User: The target is a DUF6894 domain-containing protein from Rhizobium sp. BK313.

Target sequence: MTKVFFTTTDKDGVIVGDTGYDYPDLIAAIAQAKATLAEMASDNIPLQAGDVLSVSIENVRRDTVATMRLVFQIEFPTSAV

Starting antibody Fv, with heavy (HC) and light (LC) chains each numbered sequentially: VH: QVQLQQSDAELVKPGASVKISCKASGYDLFSSYMHWAKQKPEQGLEWIGYIFNLVGYEKYNEKFKGKATLTADKSSSTAYMQLNSLTSEDSAVYFCKRSEQDHWGQGTTLTVSS VL: DIQMTQSPASLSVSVGETVTITCRASENIYNIEAWYQQKQGKSPQLLVYATSNLADGVPSRFSGSGSGTQYSLKINSLQSEDFGSYYCQHRHGGARTFGGGTRLEIK

A model of the two together, with the target as the first chain:
């Protein structure tokens, strides 16, 4: 078991989790963070171009050991003549 | 299959507190937002707030700050709403709702008798 | 807080008629707007999300439209099962504010 903390970031700010949670390993914590990021994307609609949502995983010393980001972008093709 | 099962109806006296539960199954409550809404008899819906369990974040409609407290328990997959200092204005049906998905609890009727 | 002003508060119409319910937001909500139907004694059910997208299983006689501060729900060829209450909702900025509701009664 490893204890981790989560920090989330969206367009409205950073929320630092104060409670540590136990997971079998970092891969399990990443799975939790992936599921969370999907729910955050749903709740932050509509996204604007350049919006970034993130979930960071921290160890017990509050060092970041992984960060997952969703980046929303709109790309328009260059017009051709 | 997602299901939100709320606690049974409550009859309470003015000035008391009550804690309404919402047990989630079929998805991970901890990765989600849980919203709560109030509906007085023959009146509209009011959003109370939500809890985002992963980071322990709560957002409230200003009208309900100090009235409602939202919590959740990971091990039992249950969200809670506590209502304090009850008055007859708090008599209503209360719903829990998963985030943006259309998954609602069945409602909990609260009656505050004067 | 963003306010949602919904009209009319009630409406009595015959089966087969067309109904339009409107909702005005106190500021731009950028199409982050939904409509719910609620039958008496039941939980609300989503009809429309993101202004114009029908939720799964919703009949095509329902349609949503709008932008900025003005939004509407239209019901074509009203059916007897369509009576009940209708609510608009904004979801902008993490808040979830409902309109005052429209009670739709079948004549």
């Amino acid at each position: 078991m490893t204890k981790v903390f989560f920090t989330t970031t969206d367009k409205d700010g950073v929320i630092v989790g104060d409670t540590g949670y136990d997971y079998p390993d970092l891969i399990a914590a990443i799975a939790q963070a992936k599921a969370t990021l999907a729910e955050m994307a749903s709740d932050n609609i509509p996204l604007q171009a350049g919006d970034v949502l993130s979930v960071s995983i921290e160890n017990v010393r509050r060092d970041t050991v992984a960060t997952m980001r969703l980046v929303f972008q709109i790309e328009f093709p260059t017009s051709a003549v | 299959q997602v299901q939100l099962q709320q606690s049974d109806a409550e009859l309470v006296k003015p000035g008391a507190s009550v804690k309404i539960s919402c047990k989630a199954s079929g998805y991970d409550l901890f990765s989600s937002y849980m919203h709560w809404a109030k509906q007085k008899p023959e009146q509209g819906l009011e959003w109370i707030g939500y809890i985002f369990n992963l980071v322990g974040y709560e957002k409230y409609n200003e009208k309900f700050k100090g009235k409602a407290t939202l919590t959740a328990d990971k091990s039992s997959s249950t969200a809670y709403m506590q209502l304090n200092s009850l008055t007859s204005e708090d008599s209503a049906v209360y719903f829990c709702k998963r985030s943006e998905q259309d998954h609602w609890g069945q409602g909990t009727t609260l009656t505050v008798s004067s | 807080d963003i306010q949602m002003t919904q009209s009319p508060a009630s409406l009595s119409v015959s089966v087969g008629e067309t109904v339009t319910i409107t909702c005005r937001a106190s500021e731009n909500i950028y199409n982050i707007e939904a409509w719910y139907q609620q039958k008496q004694g039941k939980s609300p059910q989503l009809l429309v999300y993101a202004t114009s997208n029908l939720a799964d299983g919703v009949p095509s006689r329902f349609s949503g439209s709008g932008s900025g501060t003005q939004y509407s729900l239209k019901i074509n060829s009203l059916q007897s099962e369509d009576f009940g209450s209708y609510y608009c909702q904004h979801r902008h900025g993490g808040a979830r504010t409902f309109g005052g509701g429209t009670r739709l009664e079948i004549k």

Expert: Every structure here, and every gain, loss or tie in binding, is a computed estimate rather than a measurement.

User: Does HC Leu54Tyr + LC Arg96Gln help or hurt?

Expert: It hurts predicted binding badly. In the parent sequence, HC Leu54 rests against target Phe6, Gln32 and Thr36, and LC Arg96 forms a salt bridge with target Asp43. The candidate has no reliable pose, so crowding by tyrosine and loss of charge are only possible explanations.

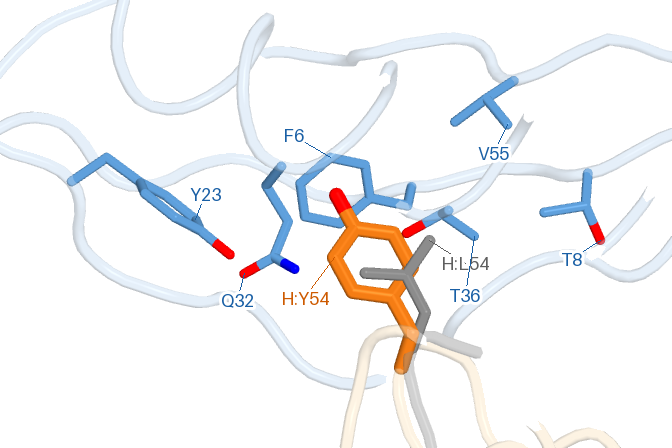
HC Leu54Tyr overlaid on the parent pose near target Phe6, Gln32 and Thr36, with the old side chain gray, the new orange and target residues blue. These views use one predicted model apiece and draw its polar contacts as dashes; the text follows the consensus of the predictions, so the two can differ.

User: Is it correct that LC Gly94Arg outperforms the parent sequence?

Expert: Correct, as predicted, and it becomes the parent sequence. Glycine made no stable contact. Arginine pairs with target Asp10, hydrogen-bonds to the backbone of Asp12 and Gly13, and lies against Asp12 and Ile15. A long, positive side chain seems to suit this acidic loop, even though LC Arg96 loses its salt bridge.

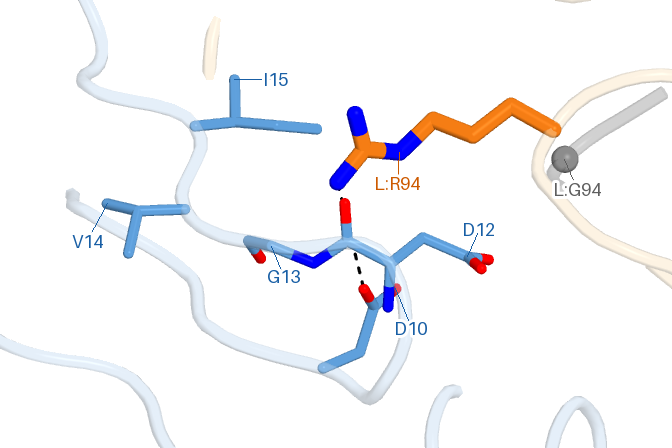
LC Gly94Arg near target Asp10, Asp12, Gly13 and Ile15, with the old binder overlaid on the new pose.

User: In which direction does HC Tyr57Trp push binding?

Expert: Sharply downward, by prediction. Tyrosine leans on target Ile15. The larger ring may not fit there, but no trustworthy pose emerges to show why.

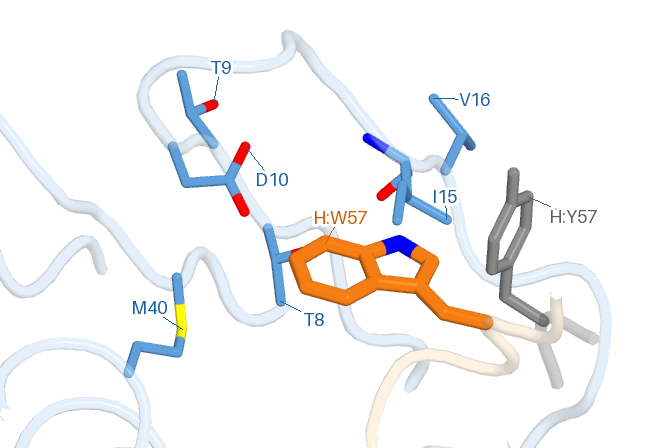
HC Tyr57Trp overlaid on the parent pose near target Thr8, Asp10 and Ile15.

User: After HC Val55Ile + LC Ile32Met, does the binder attach better?

Expert: No, it is predicted to attach less well. HC Ile55 keeps valine's contacts with target Phe6, Ile15 and Gly17, while LC Met32 retains target Pro46 and adds Ile45. These contacts do not explain the decline.

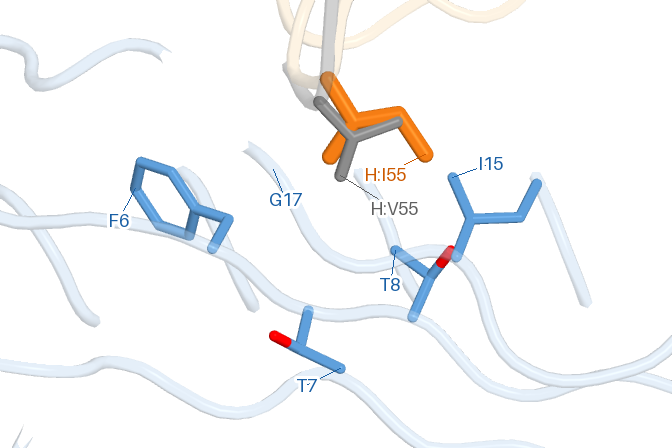
HC Val55Ile near target Phe6, Ile15 and Gly17.

User: Does LC Ile32Tyr help or hurt?

Expert: It helps in the model and is carried forward. Isoleucine reached only target Pro46. Tyrosine spreads across Lys11, Ile45 and Pro46 and hydrogen-bonds to the Pro46 backbone. A broad ring with a polar tip probably suits these loops, which offer both nonpolar surface and exposed backbone.

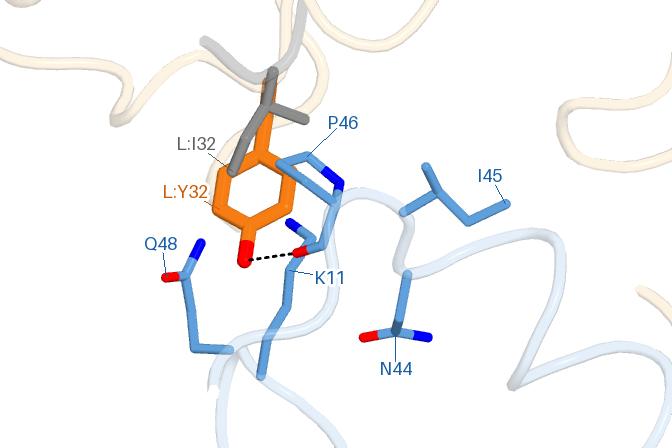
LC Ile32Tyr near target Lys11, Ile45 and Pro46.

User: Is it correct that HC Gly56Asp + LC Tyr30Asp outperforms the parent sequence?

Expert: Correct, by the computed ranking, and both mutations stay. HC Gly56 only grazed target Thr19 and Tyr21, whereas aspartate hydrogen-bonds to both. LC position 30 merely brushes target Pro46 before and after. The new bonds are a plausible cause, but neither mutation is tested alone.

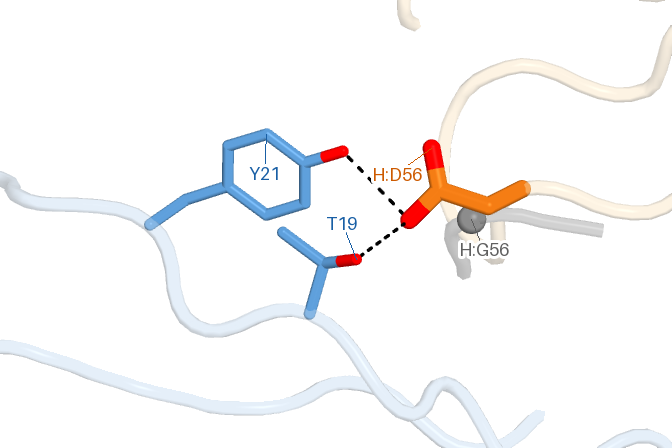
HC Gly56Asp near target Thr19 and Tyr21.

User: Which way does HC Leu54Ser + LC Arg94Val push binding?

Expert: Far downward in the prediction. Small, polar HC Ser54 gives up leucine's packing against target Phe6, Gln32 and Thr36. LC Val94 still touches target Asp12 but loses arginine's salt bridge and backbone bonds. Either loss could be costly.

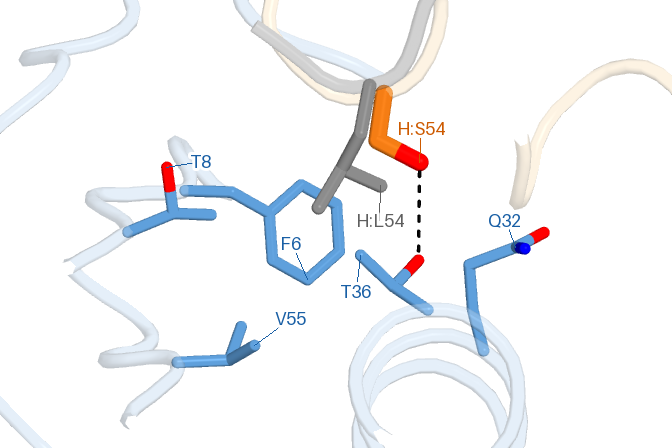
HC Leu54Ser near target Phe6, Gln32 and Thr36.

User: Does the binder attach better after HC Glu100Leu?

Expert: No, it is expected to attach about as before, so the parent sequence stands. Glutamate lay against target Asp43 and made a backbone hydrogen bond with it; leucine only skims Ser42 and Asp43. LC Arg91 and Arg96 gain salt bridges to that aspartate while HC Ser99 loses target Glu39, so the changes may cancel.

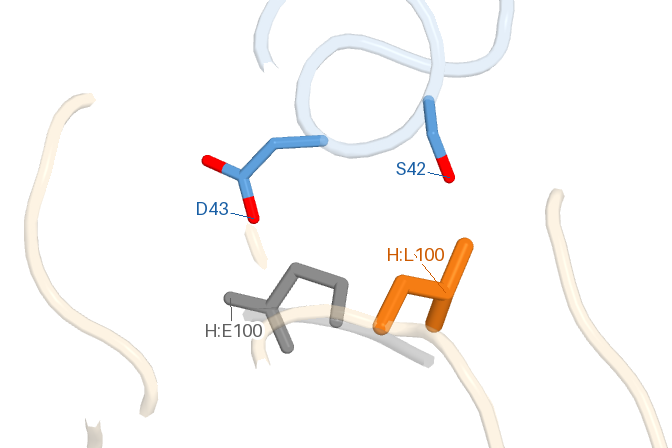
HC Glu100Leu near target Ser42 and Asp43.

User: Does HC Phe30Ile + HC Glu100Leu help or hurt?

Expert: It helps predicted binding, and this candidate becomes the parent sequence. HC Ile30 keeps phenylalanine's contacts with target Tyr21 and Gln32, while HC Leu100 again makes little contact. HC Asn53 and Leu54 gain backbone hydrogen bonds to target Tyr21, although HC Asp56 loses its bond there. Since Glu100Leu alone was neutral, the smaller residue at HC 30 may let the neighboring loop settle, perhaps only in this combination.

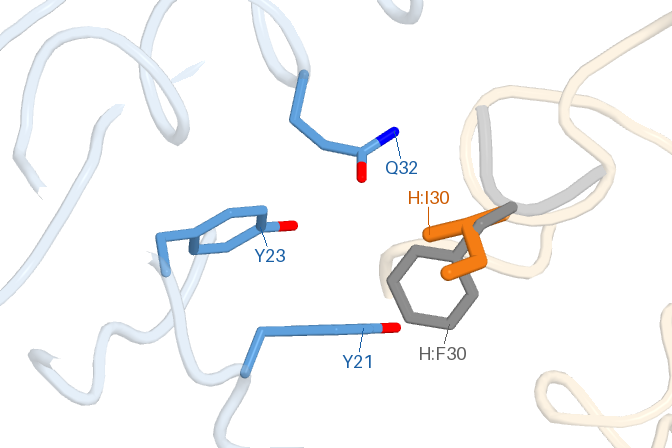
HC Phe30Ile near target Tyr21, Tyr23 and Gln32.

User: Is it correct that LC Tyr49Phe outperforms the parent sequence?

Expert: Incorrect; predicted performance is on par, and tyrosine stays. Either ring sits against target Ile45, suggesting that the hydroxyl adds little.

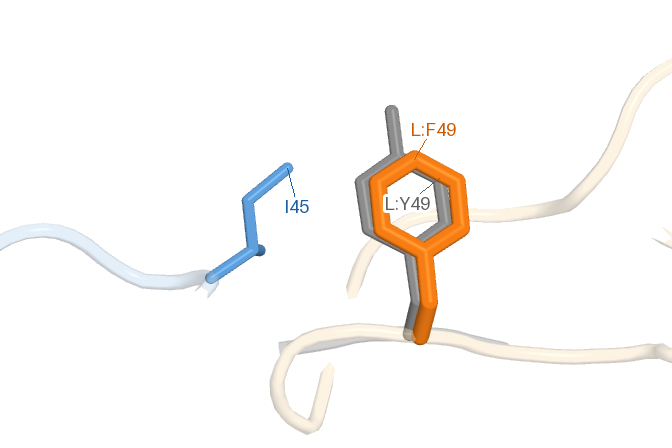
LC Tyr49Phe beside target Ile45.

User: In which direction does HC Ser31Ala push binding?

Expert: Nowhere; computed binding stays put, and serine remains. Alanine loses the hydrogen bonds to target Gln32 and Thr36 but still nestles against Ala35 and Thr36. A compact fit on this helix apparently matters more than those bonds.

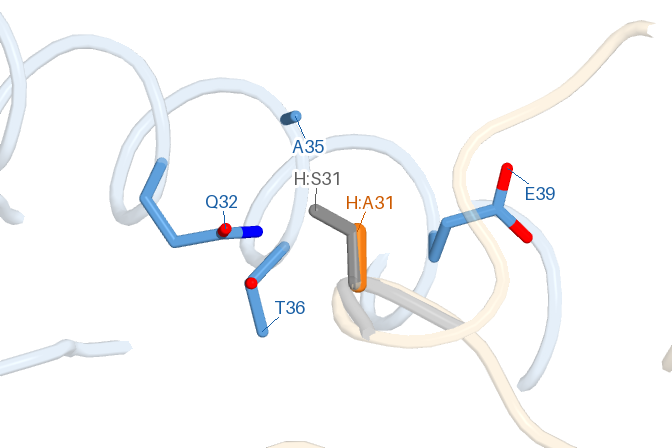
HC Ser31Ala near target Gln32, Ala35 and Thr36.

User: After HC Asp28Thr + HC Leu54Ala, does the binder attach better?

Expert: No, it is modelled to attach far less well. HC Thr28 loses aspartate's hydrogen bond to target Gln32. HC Ala54 keeps target Thr36 but lets go of Phe6, Tyr21 and Gln32. Leucine may fill this space particularly well, although its tyrosine, serine and alanine replacements each come with another mutation.

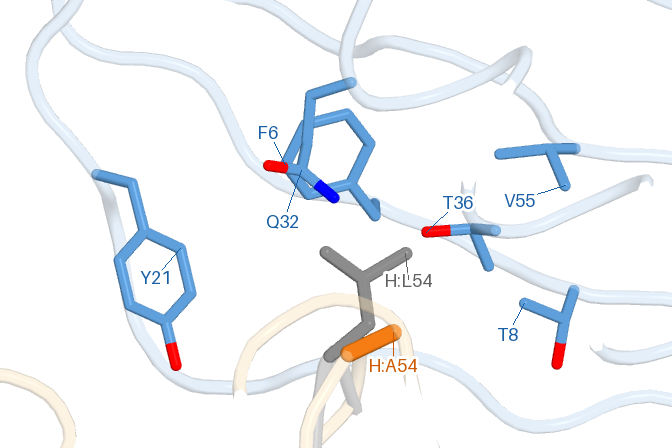
HC Leu54Ala near target Phe6, Tyr21, Gln32 and Thr36.

User: Does HC Tyr33Gln + LC Tyr32Leu help or hurt?

Expert: It hurts, according to the prediction. HC Tyr33 covered target Glu39, Met40 and Asp43, while glutamine hardly reaches Asp43. LC Tyr32 covered target Lys11 and Asn44 through Pro46, while leucine just grazes Lys11 and lacks the backbone bond. Losing either ring's broad contact could account for the drop.

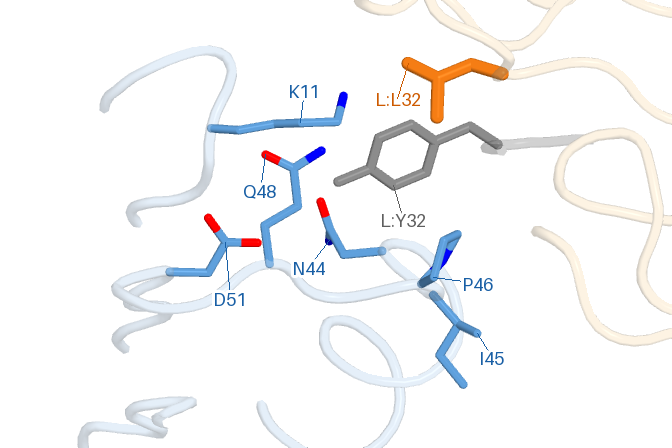
LC Tyr32Leu near target Lys11, Asn44, Ile45 and Pro46.

User: Is it correct that LC Gly93Ala outperforms the parent sequence?

Expert: Incorrect; the two are predicted to be level, and glycine stays. It only brushes target Asp12, and alanine only brushes Lys11 and Asp12, so the added methyl seems to have little to grip.

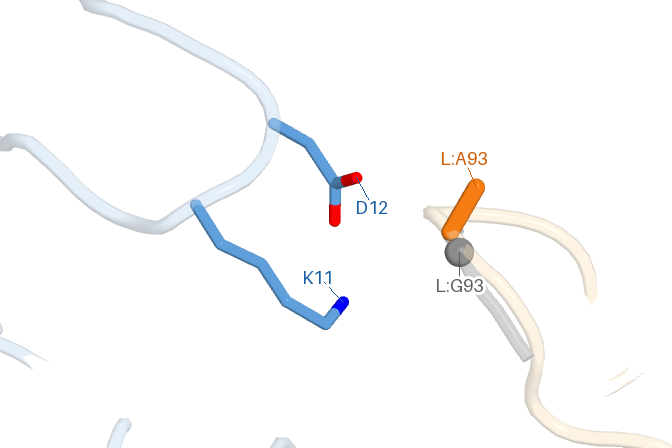
LC Gly93Ala near target Lys11 and Asp12.

User: Which way does HC Tyr33Trp push binding?

Expert: Downward in the model. Tryptophan keeps tyrosine's contacts with target Glu39, Met40 and Asp43, but HC Phe52 loses target Met40 and HC Leu54 stops packing against target Tyr21. The bulkier ring may displace its neighbors.

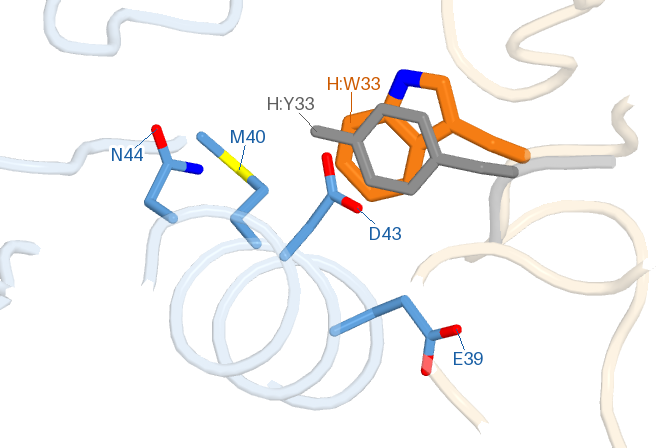
HC Tyr33Trp near target Glu39, Met40 and Asp43.

User: Does the binder attach better after LC Ala50Ser?

Expert: No, predicted attachment is about as before, and alanine is kept. Serine holds on to target Pro46 but loses Ile45. HC Leu100 picks up that contact, which may compensate.

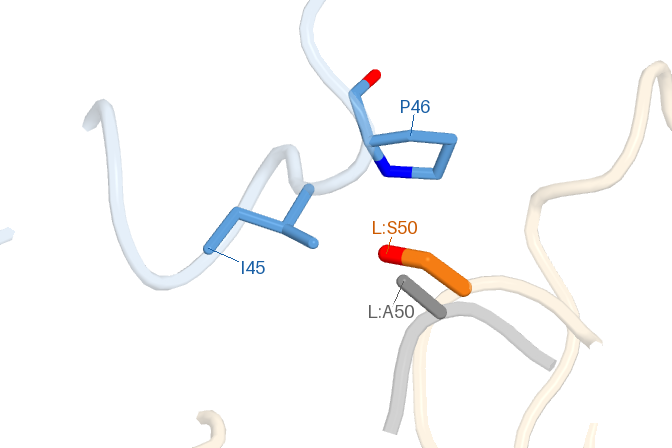
LC Ala50Ser near target Ile45 and Pro46.

User: Does HC Tyr57Gln + HC Ser99Tyr help or hurt?

Expert: It hurts greatly in the prediction. HC Gln57 still touches target Ile15, but HC Tyr99 loses serine's hydrogen bond to target Asp43. HC Asp28 and Ser31 also lose their bonds to target Gln32, suggesting a wider shift that cannot be assigned to either mutation.

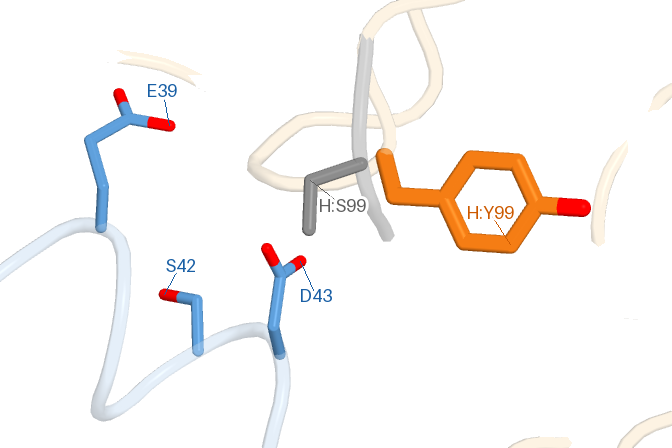
HC Ser99Tyr near target Glu39, Ser42 and Asp43.

User: Which design is best overall?

Expert: The one carrying HC Phe30Ile + HC Gly56Asp + HC Glu100Leu + LC Tyr30Asp + LC Ile32Tyr + LC Gly94Arg. Its predicted binding is far better than at the start, and its interface is modelled with confidence.

Final sequence: VH: QVQLQQSDAELVKPGASVKISCKASGYDLISSYMHWAKQKPEQGLEWIGYIFNLVDYEKYNEKFKGKATLTADKSSSTAYMQLNSLTSEDSAVYFCKRSLQDHWGQGTTLTVSS VL: DIQMTQSPASLSVSVGETVTITCRASENIDNYEAWYQQKQGKSPQLLVYATSNLADGVPSRFSGSGSGTQYSLKINSLQSEDFGSYYCQHRHGRARTFGGGTRLEIK

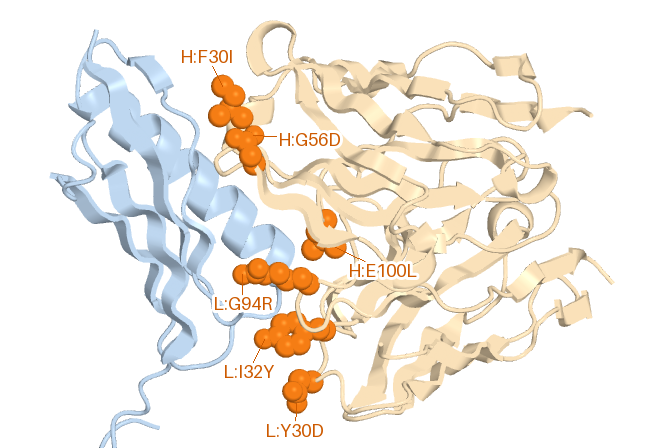
The final complex, with the target pale blue, the binder pale orange and side chains that differ from the start as orange spheres.

User: What does this target want from a binder?

Expert: The predictions favor positive charge opposite its acidic residues: LC Arg94 at target Asp10, HC Arg98 at target Glu39, and LC Arg91 and Arg96 at target Asp43. They favor tyrosine at LC 32 over target Ile45 and Pro46, at HC 33 against the helix around target Met40, and at HC 57 beside target Ile15. Of these, LC Arg94 and LC Tyr32 each bring a predicted gain alone.

Across target Phe6, Tyr21, Gln32 and Thr36, they favor the moderate nonpolar bulk of HC Ile30, Leu54 and Val55, with HC Asp56 bonding to target Thr19 nearby, though this evidence comes from paired mutations. HC 31 and LC 49, 50 and 93 tolerate the conservative changes tried. The predictions argue against tryptophan at HC 33 or 57 and, less directly, against resizing HC Leu54, enlarging HC Ser99, or giving up the LC Arg94 charge or the LC Tyr32 ring.